The target was a DUF2344 domain-containing protein from Actinomycetota, possibly a single domain of a longer chain. The binder was a 114-residue nanobody, whose three variable loops are called CDR1, CDR2 and CDR3.

Target sequence: MILRLQTTKVGKIRFASHRDIAKVWERSLRRAEIPLVYSEGFSPRPKISFGLALPTGAESECEYLDFHLDDQKYETSNISSIPQVLTKVLPEGITITGMVKMPKKYVSLQQSVTSTTWGIEVKENTKDVQKWKEIVLTSDELIIKRTRKGKQVVDDIRPYIRAIGVEEDVSKTTIKAELKTQPRSLRPSEFLVAAKPNLTMVRLRRLKQFIDTGDSQIGPLDLGDSLDSDLELCSS

Starting nanobody: DVQLQESGGGLVQAGGSLRLSCAASGSLSSFFGAGWWRQAPGKEREFVARIRQDGDTDLADSVKGRFTISIDSAENTLALQMNRLKPEDTAVYYCFADVYGEYWGQGTQVTVSS

Folding the sequences together gives this model.
Amino acid sequence: MILRLQTTKVGKIRFASHRDIAKVWERSLRRAEIPLVYSEGFSPRPKISFGLALPTGAESECEYLDFHLDDQKYETSNISSIPQVLTKVLPEGITITGMVKMPKKYVSLQQSVTSTTWGIEVKENTKDVQKWKEIVLTSDELIIKRTRKGKQVVDDIRPYIRAIGVEEDVSKTTIKAELKTQPRSLRPSEFLVAAKPNLTMVRLRRLKQFIDTGDSQIGPLDLGDSLDSDLELCSS
Amino acid sequence: DVQLQESGGGLVQAGGSLRLSCAASGSLSSFFGAGWWRQAPGKEREFVARIRQDGDTDLADSVKGRFTISIDSAENTLALQMNRLKPEDTAVYYCFADVYGEYWGQGTQVTVSS
């Protein structure tokens, strides 16, 4: 049986790297006595698949992972209690906010997600950020330089930028941005240097993840069946 | 702060058409997105349609092929063209705008008689 979890990553845990978070999950599932299916071979590994990496220091309201439950070793009536059992062993700031049963065949999280939304607090004032937004949205091309496999490459990132909203909240300027994740994930740090003057990131939060099915935009939990109506789901 | 005002609701026979409009106090083309939700009596509010800042649209499965969402940039209005209406489309229709947070209109009643 394949289960997909939606979680937060907020507070001090935001400074844990992607690799640290993977270790946390392996330990937490073991401590909760949740039996996992293991890979074959000489050094078997528990079958856990993580979603898109989150930059170290970023918070998130919608992180995802899939794990393979060994349902020969686990009572079906206890599956709905898995979020409660895991909550007892997960570190502060990781809260399970959704769980669904995945079909036997499905596209991976990393391949299925097509865009994500970010909340980005910046140092610049709202008036200047509004002007910056207008430059980005009206530009035909936005050229950046990035390093790939030790080489400098030049990318046009304009096609990756789907939408930009700007808000002032208690003297803070916050940007909401929808950035594509296919064919690669556009990073918020790359987005903030899309136009001059560059914007300076203060805080970063992933708000939602989306899957474009061609005629609709859905969330990663919409690909599975709900097992617990008491959990809040990330809305699409 | 964005203010939204719906118009174009009313009573229509099944198979008929209606066009809803939503006027906004800010430029709709500069919003993150805009769209329509609806609420039938005794039911939760449900998604109908959204148009994104880049012009892409999303529609609920129940209205695909019957409803069309668009922005008139010159008039700064969001429109919902509703064709082949069914009694189950009877609801209060709410305009929403997505800037950073969500803003909502007061709603307009659509009633489809059999």

The site centred on the target's strands spanning Arg162 to Glu167 and Thr174 to Glu178, bordered by a helix carrying Lys133 and a loop carrying Asp215 and Gln217. Numbering runs sequentially along each chain, rather than by an antibody scheme.

Every structure and binding outcome here came from computation, not experiment. Each trial was compared with the best design so far, called the reference. Replacements always refer to nanobody residues.

## Trial 1

Once Asp54Gly/Val99Met was introduced, the nanobody became a weaker predicted binder. In CDR2, Asp54 had formed a salt bridge with the target's Arg162, while Val99 in CDR3 only grazed Gly165, Val166 and Lys176. The variant could not be placed reliably, so its contacts offered no explanation. The starting design remained the reference.

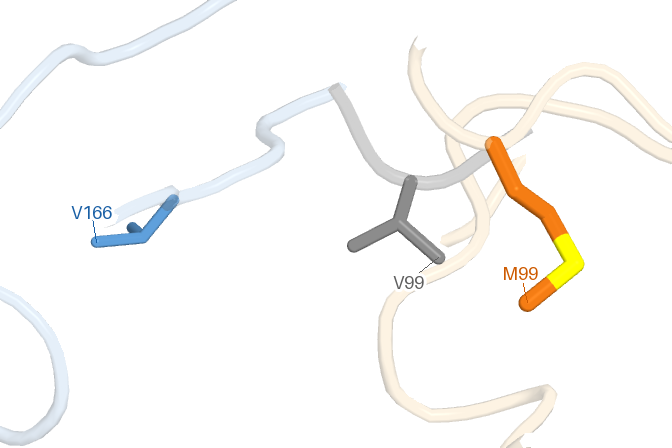
Val99Met beside the target's Val166, with the old side chain gray, the new one orange and target residues blue. In every panel, a dashed line is a polar contact in that particular model; the discussion ignores those that don't recur across predictions.

## Trial 2

Incorporating Gln53Ser/Asp54Gly/Asp58Asn/Tyr100Phe boosted predicted affinity. Ser53 kept a hydrogen bond to the target's Ile164 backbone but gave up contact with Leu137 and Ala163. Gly54 traded the Arg162 salt bridge for a backbone-to-backbone hydrogen bond, perhaps helped by glycine's flexibility. Asn58 lost the contacts with Ser216 and Gln217.

Phe100 lay against the target's Glu167, Thr174, Ile175 and Lys176 as tyrosine had, suggesting the hydroxyl was dispensable. The nanobody's Ser30 switched its hydrogen bonding from Lys133 to Gln130 and Val166, and Ser29 took over at Lys133. No replacement could be credited alone, and all four entered the reference.

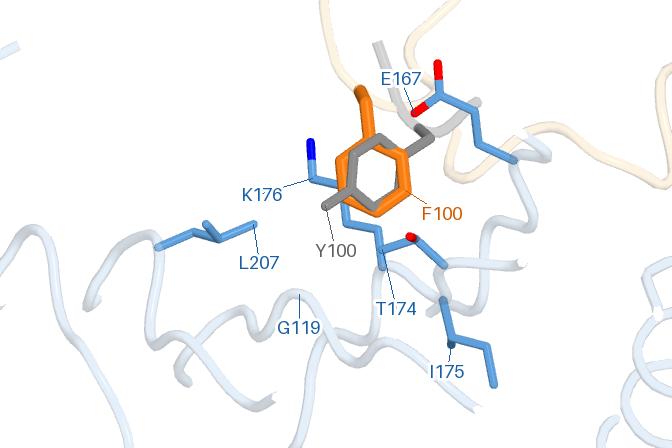
Tyr100Phe with the target's Glu167, Thr174, Ile175 and Lys176.

## Trial 3

The computed binding call for Arg52Asn/Gly54Ala was a large loss. Despite the like charges, Arg52 had rested against the target's Arg162, while forming a salt bridge with Glu178 and a hydrogen bond with Gln217. Asparagine lacks that reach and charge, and alanine may have restricted the backbone at position 54. With no dependable model of the complex, both explanations remained inferences. The reference stood.

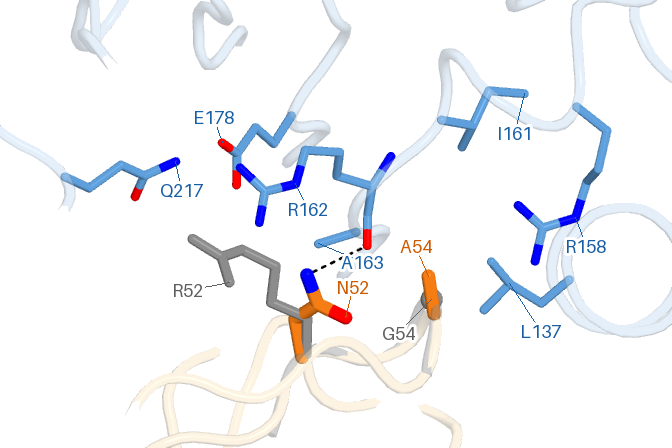
Arg52Asn/Gly54Ala with the target's Arg162, Ala163, Glu178 and Gln217.

## Trial 4

With Ser29Leu/Phe32Tyr in CDR1, the nanobody became a weaker binder in the prediction. Leu29 preserved the backbone hydrogen bond to the target's Lys133. Tyr32 gained a hydrogen bond to Glu178 and contact with Thr117, but lost Ile164, Gly165 and Ala177. The hydroxyl may have shifted the ring unfavorably, although leucine could also have contributed. Neither was kept.

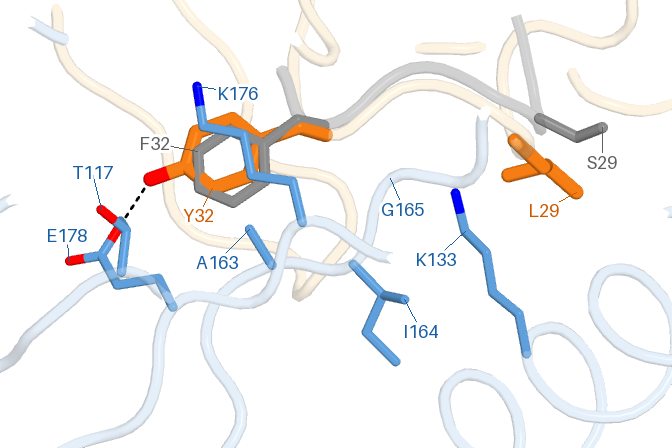
Ser29Leu/Phe32Tyr with the target's Thr117, Lys133, Ala163 and Glu178.

## Trial 5

Incorporating Asp98Leu reduced modelled affinity. Asp98 in CDR3 had formed a salt bridge with the target's Lys176, whereas leucine found no lasting partner. Because this replacement came alone, it was good evidence that the position favored a negative charge facing the lysine. Asp98 stayed.

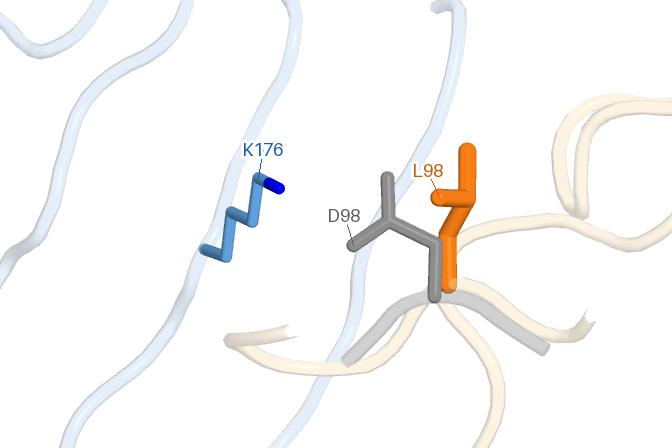
Asp98Leu beside the target's Lys176.

## Trial 6

For Ser30Ile/Phe32Glu, the predicted binding call was a large loss. Ser30 had hydrogen-bonded to the target's Gln130 and Val166, and the Phe32 ring had spanned both central strands. Isoleucine removed a hydroxyl, while glutamate put a negative charge where the ring had touched Ala163, Ala177 and the acidic Glu178. Either could have hurt, and no trustworthy binding arrangement emerged. The reference was unchanged.

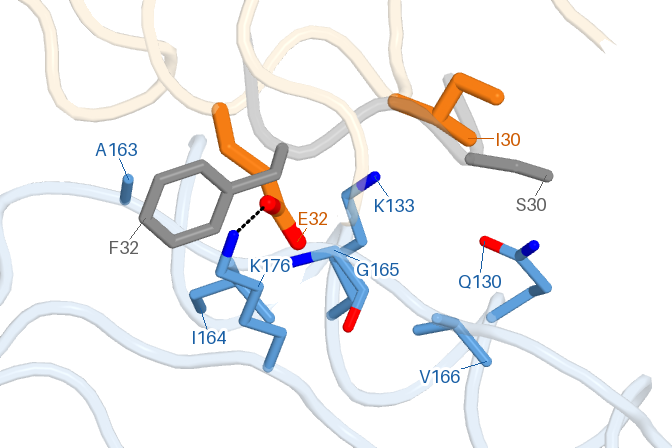
Ser30Ile/Phe32Glu with the target's Gln130, Ala163, Val166 and Lys176.

## Trial 7

Once Ser29Asn/Gly33Ala/Glu102Lys was introduced, the nanobody became a tighter predicted binder. Asn29 retained the backbone hydrogen bond to the target's Lys133, and positions 33 and 102 had no persistent target contact before or after. Ser30 actually lost its bond to Gln130, and Phe32 its contact with Gly165. The contacts did not explain the gain, but all three replacements were carried forward.

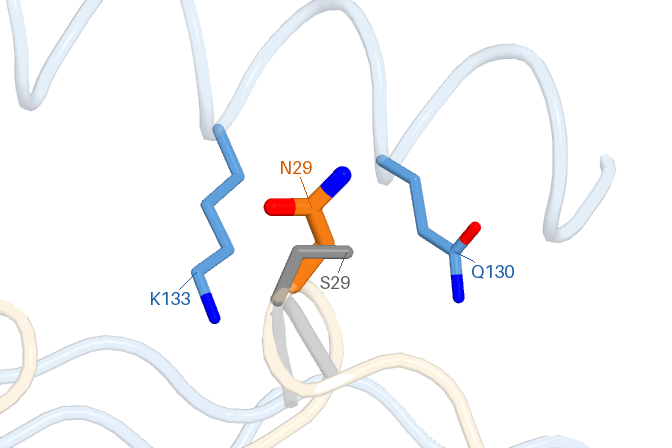
Ser29Asn with the target's Gln130 and Lys133.

## Trial 8

Incorporating Gly101Asn raised computed affinity. Gly101 had made no stable contact, but the backbone of Asn101 hydrogen-bonded to the target's Glu167. Its CDR3 neighbors also engaged: Val99 settled against Glu167 and Phe100 reached Leu207, although Lys102 came near the like-charged Lys208. Replacing a flexible glycine may have helped position the whole loop. This became the reference.

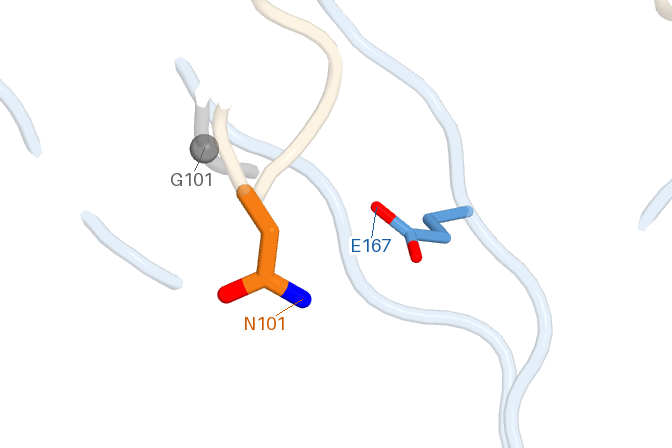
Gly101Asn beside the target's Glu167.

## Trial 9

The binding call for Ala34Thr/Val99Met was a predicted gain. Position 34 in CDR1 had no sustained target contact either way. Valine had leaned on the target's Glu167, whereas the longer, flexible methionine stretched across Gly165, Val166, Glu167 and Lys176, with its backbone hydrogen-bonding to Lys176.

This broader coverage plausibly outweighed the loss of the backbone bonds from Phe100 and Asn101 to Glu167, and of Phe32's contact with Ile164, though Thr34 might have helped indirectly. Both were kept. Met99, like Gly54, had been part of the unsuccessful pair in trial 1, so its effect may depend on its surroundings.

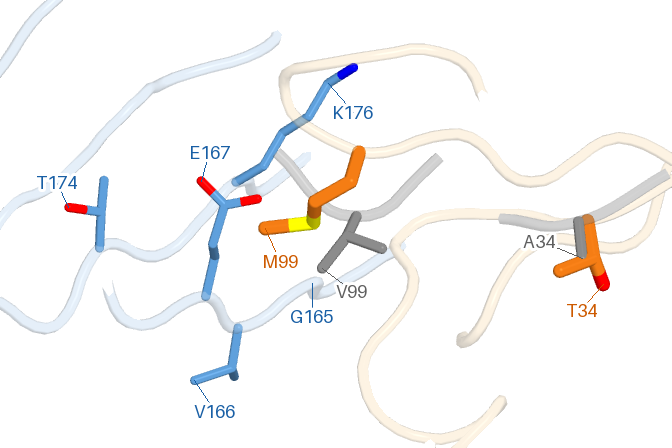
Ala34Thr/Val99Met with the target's Gly165, Val166, Glu167 and Lys176.

## Trial 10

With Phe31Pro in place, the nanobody became a weaker binder in the model. Phe31 had only brushed the target's Lys133, Ile164 and Gly165. Pro31 gained a backbone hydrogen bond to Lys133, but Asn29 lost its own, and Met99 lost contact with Gly165 and Val166. Proline's rigid backbone, or the missing aromatic ring, may have disturbed both loops. Phe31 was retained.

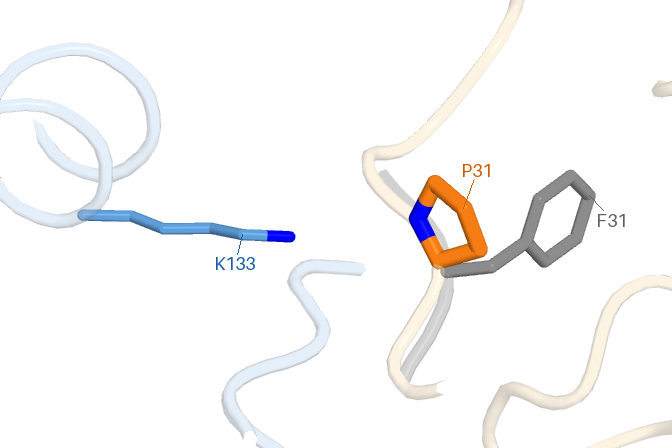
Phe31Pro beside the target's Lys133.

## Trial 11

Incorporating Arg52His/Met99Phe sharply reduced predicted affinity. His52 still touched the target's Arg162, but lost Ala163, the Glu178 salt bridge and the Gln217 hydrogen bond. Phe99 kept its backbone bond to Lys176 yet covered only Val166 and Glu167. New interactions from the nanobody's Arg50 and Asp56 did not compensate. As in trial 3, losing arginine's reach was a plausible cause, but it was not tested alone. The reference held.

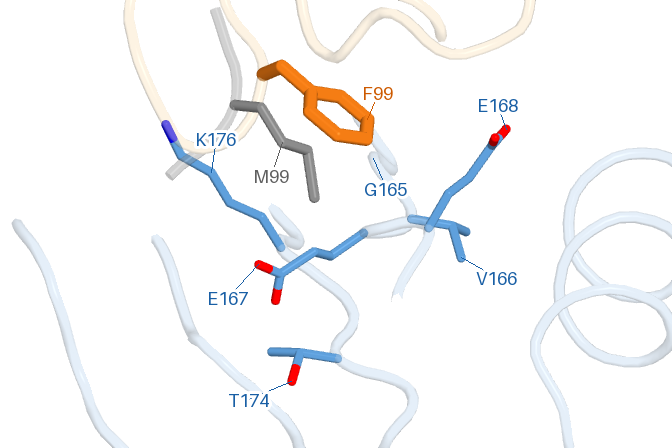
Met99Phe with the target's Gly165, Val166, Glu167 and Lys176.

## Trial 12

The modelled binding call for Phe31Pro/Phe100Ser was a large loss. Pro31 merely skimmed the target's Ile164. Ser100 hydrogen-bonded to Glu167 but abandoned the broad surface, running from Gly119 across Thr174 to Lys176 and on to Leu207, that the ring had covered. Phe31Pro alone had cost less, suggesting that polar bonds were a poor substitute for this aromatic contact. Both were discarded.

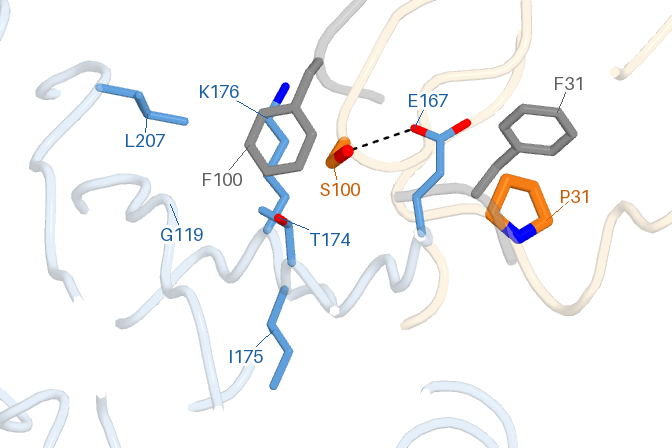
Phe31Pro/Phe100Ser with the target's Gly119, Glu167, Thr174, Lys176 and Leu207.

## Trial 13

Once Tyr103Phe was introduced, the nanobody was predicted to bind about as tightly as before. Tyr103 in CDR3 had made only glancing contact with the target's Glu167, and phenylalanine made none consistently. The hydroxyl apparently contributed little, and the reference kept tyrosine.

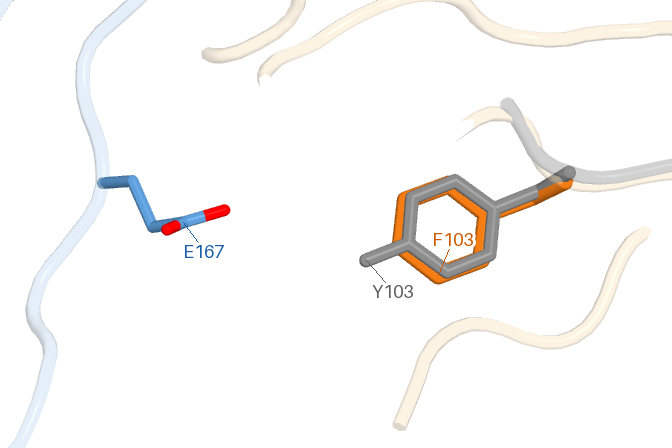
Tyr103Phe beside the target's Glu167.

## Trial 14

Incorporating Asn29Glu/Phe31Leu/Met99Ile/Phe100His greatly lowered computed affinity. Glu29 lost the backbone bond to the target's Lys133, which passed to Ser30, and Leu31 remained peripheral. Branched Ile99 scarcely reached Val166 and Lys176, while the smaller, more polar His100 rested only on Glu167. The shrunken CDR3 contact was a likely cause, though the four effects could not be separated. None was adopted.

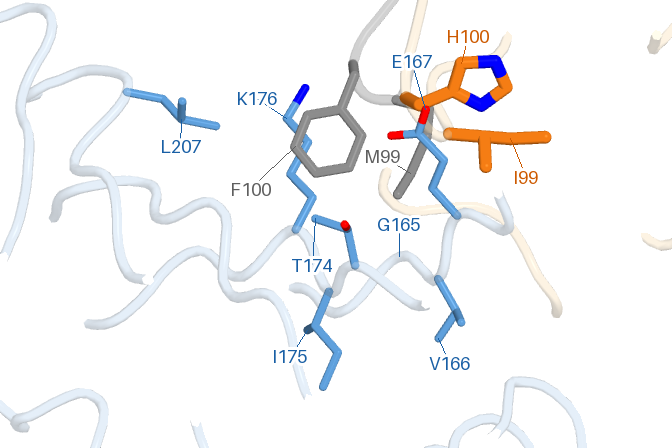
Met99Ile/Phe100His with the target's Val166, Glu167, Lys176 and Leu207.

## Trial 15

The predicted binding call for Asn29Ser/Met99Val, which restored two starting residues, was a loss. Ser29 kept the backbone bond to the target's Lys133, but Val99 retreated to Glu167 alone and lost its bond to Lys176. This supported a role for methionine's length without isolating it. The reference stayed.

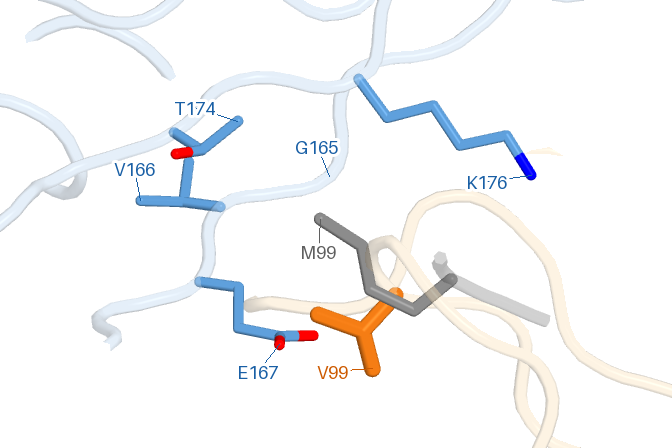
Met99Val with the target's Gly165, Val166, Glu167 and Lys176.

## What the target favored

The best design came from trial 9. It was predicted to bind far better than the starting nanobody, with a confidently modelled interface, and carried Ser29Asn/Gly33Ala/Ala34Thr/Gln53Ser/Asp54Gly/Asp58Asn/Val99Met/Tyr100Phe/Gly101Asn/Glu102Lys.

Final nanobody: DVQLQESGGGLVQAGGSLRLSCAASGSLNSFFATGWWRQAPGKEREFVARIRSGGDTNLADSVKGRFTISIDSAENTLALQMNRLKPEDTAVYYCFADMFNKYWGQGTQVTVSS

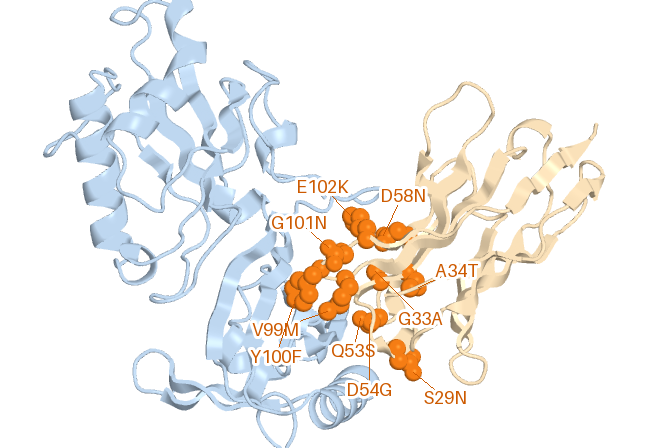
The final complex, with the target pale blue, the nanobody pale orange and side chains that differ from the start as orange spheres.

The predictions favored broad nonpolar coverage of the target's two central strands: phenylalanine at nanobody positions 32 and 100, and a long, flexible methionine at 99. Around these, they favored Asp98 facing the target's Lys176 and Arg52 reaching Glu178 and Gln217. Salt bridges from the nanobody's Asp56 to Arg162 and Lys64 to Asp215 were present but untested.

Asparagine was preferred to glycine at 101, and the small Ser30, Ser53 and Gly54 accompanied hydrogen bonds to the target's backbone. The predictions argued against proline at 31 and leucine at 98. With less certainty, because these replacements came in groups, they also disfavored shorter side chains at 52, branched or aromatic ones at 99, tyrosine or glutamate at 32, and serine or histidine at 100.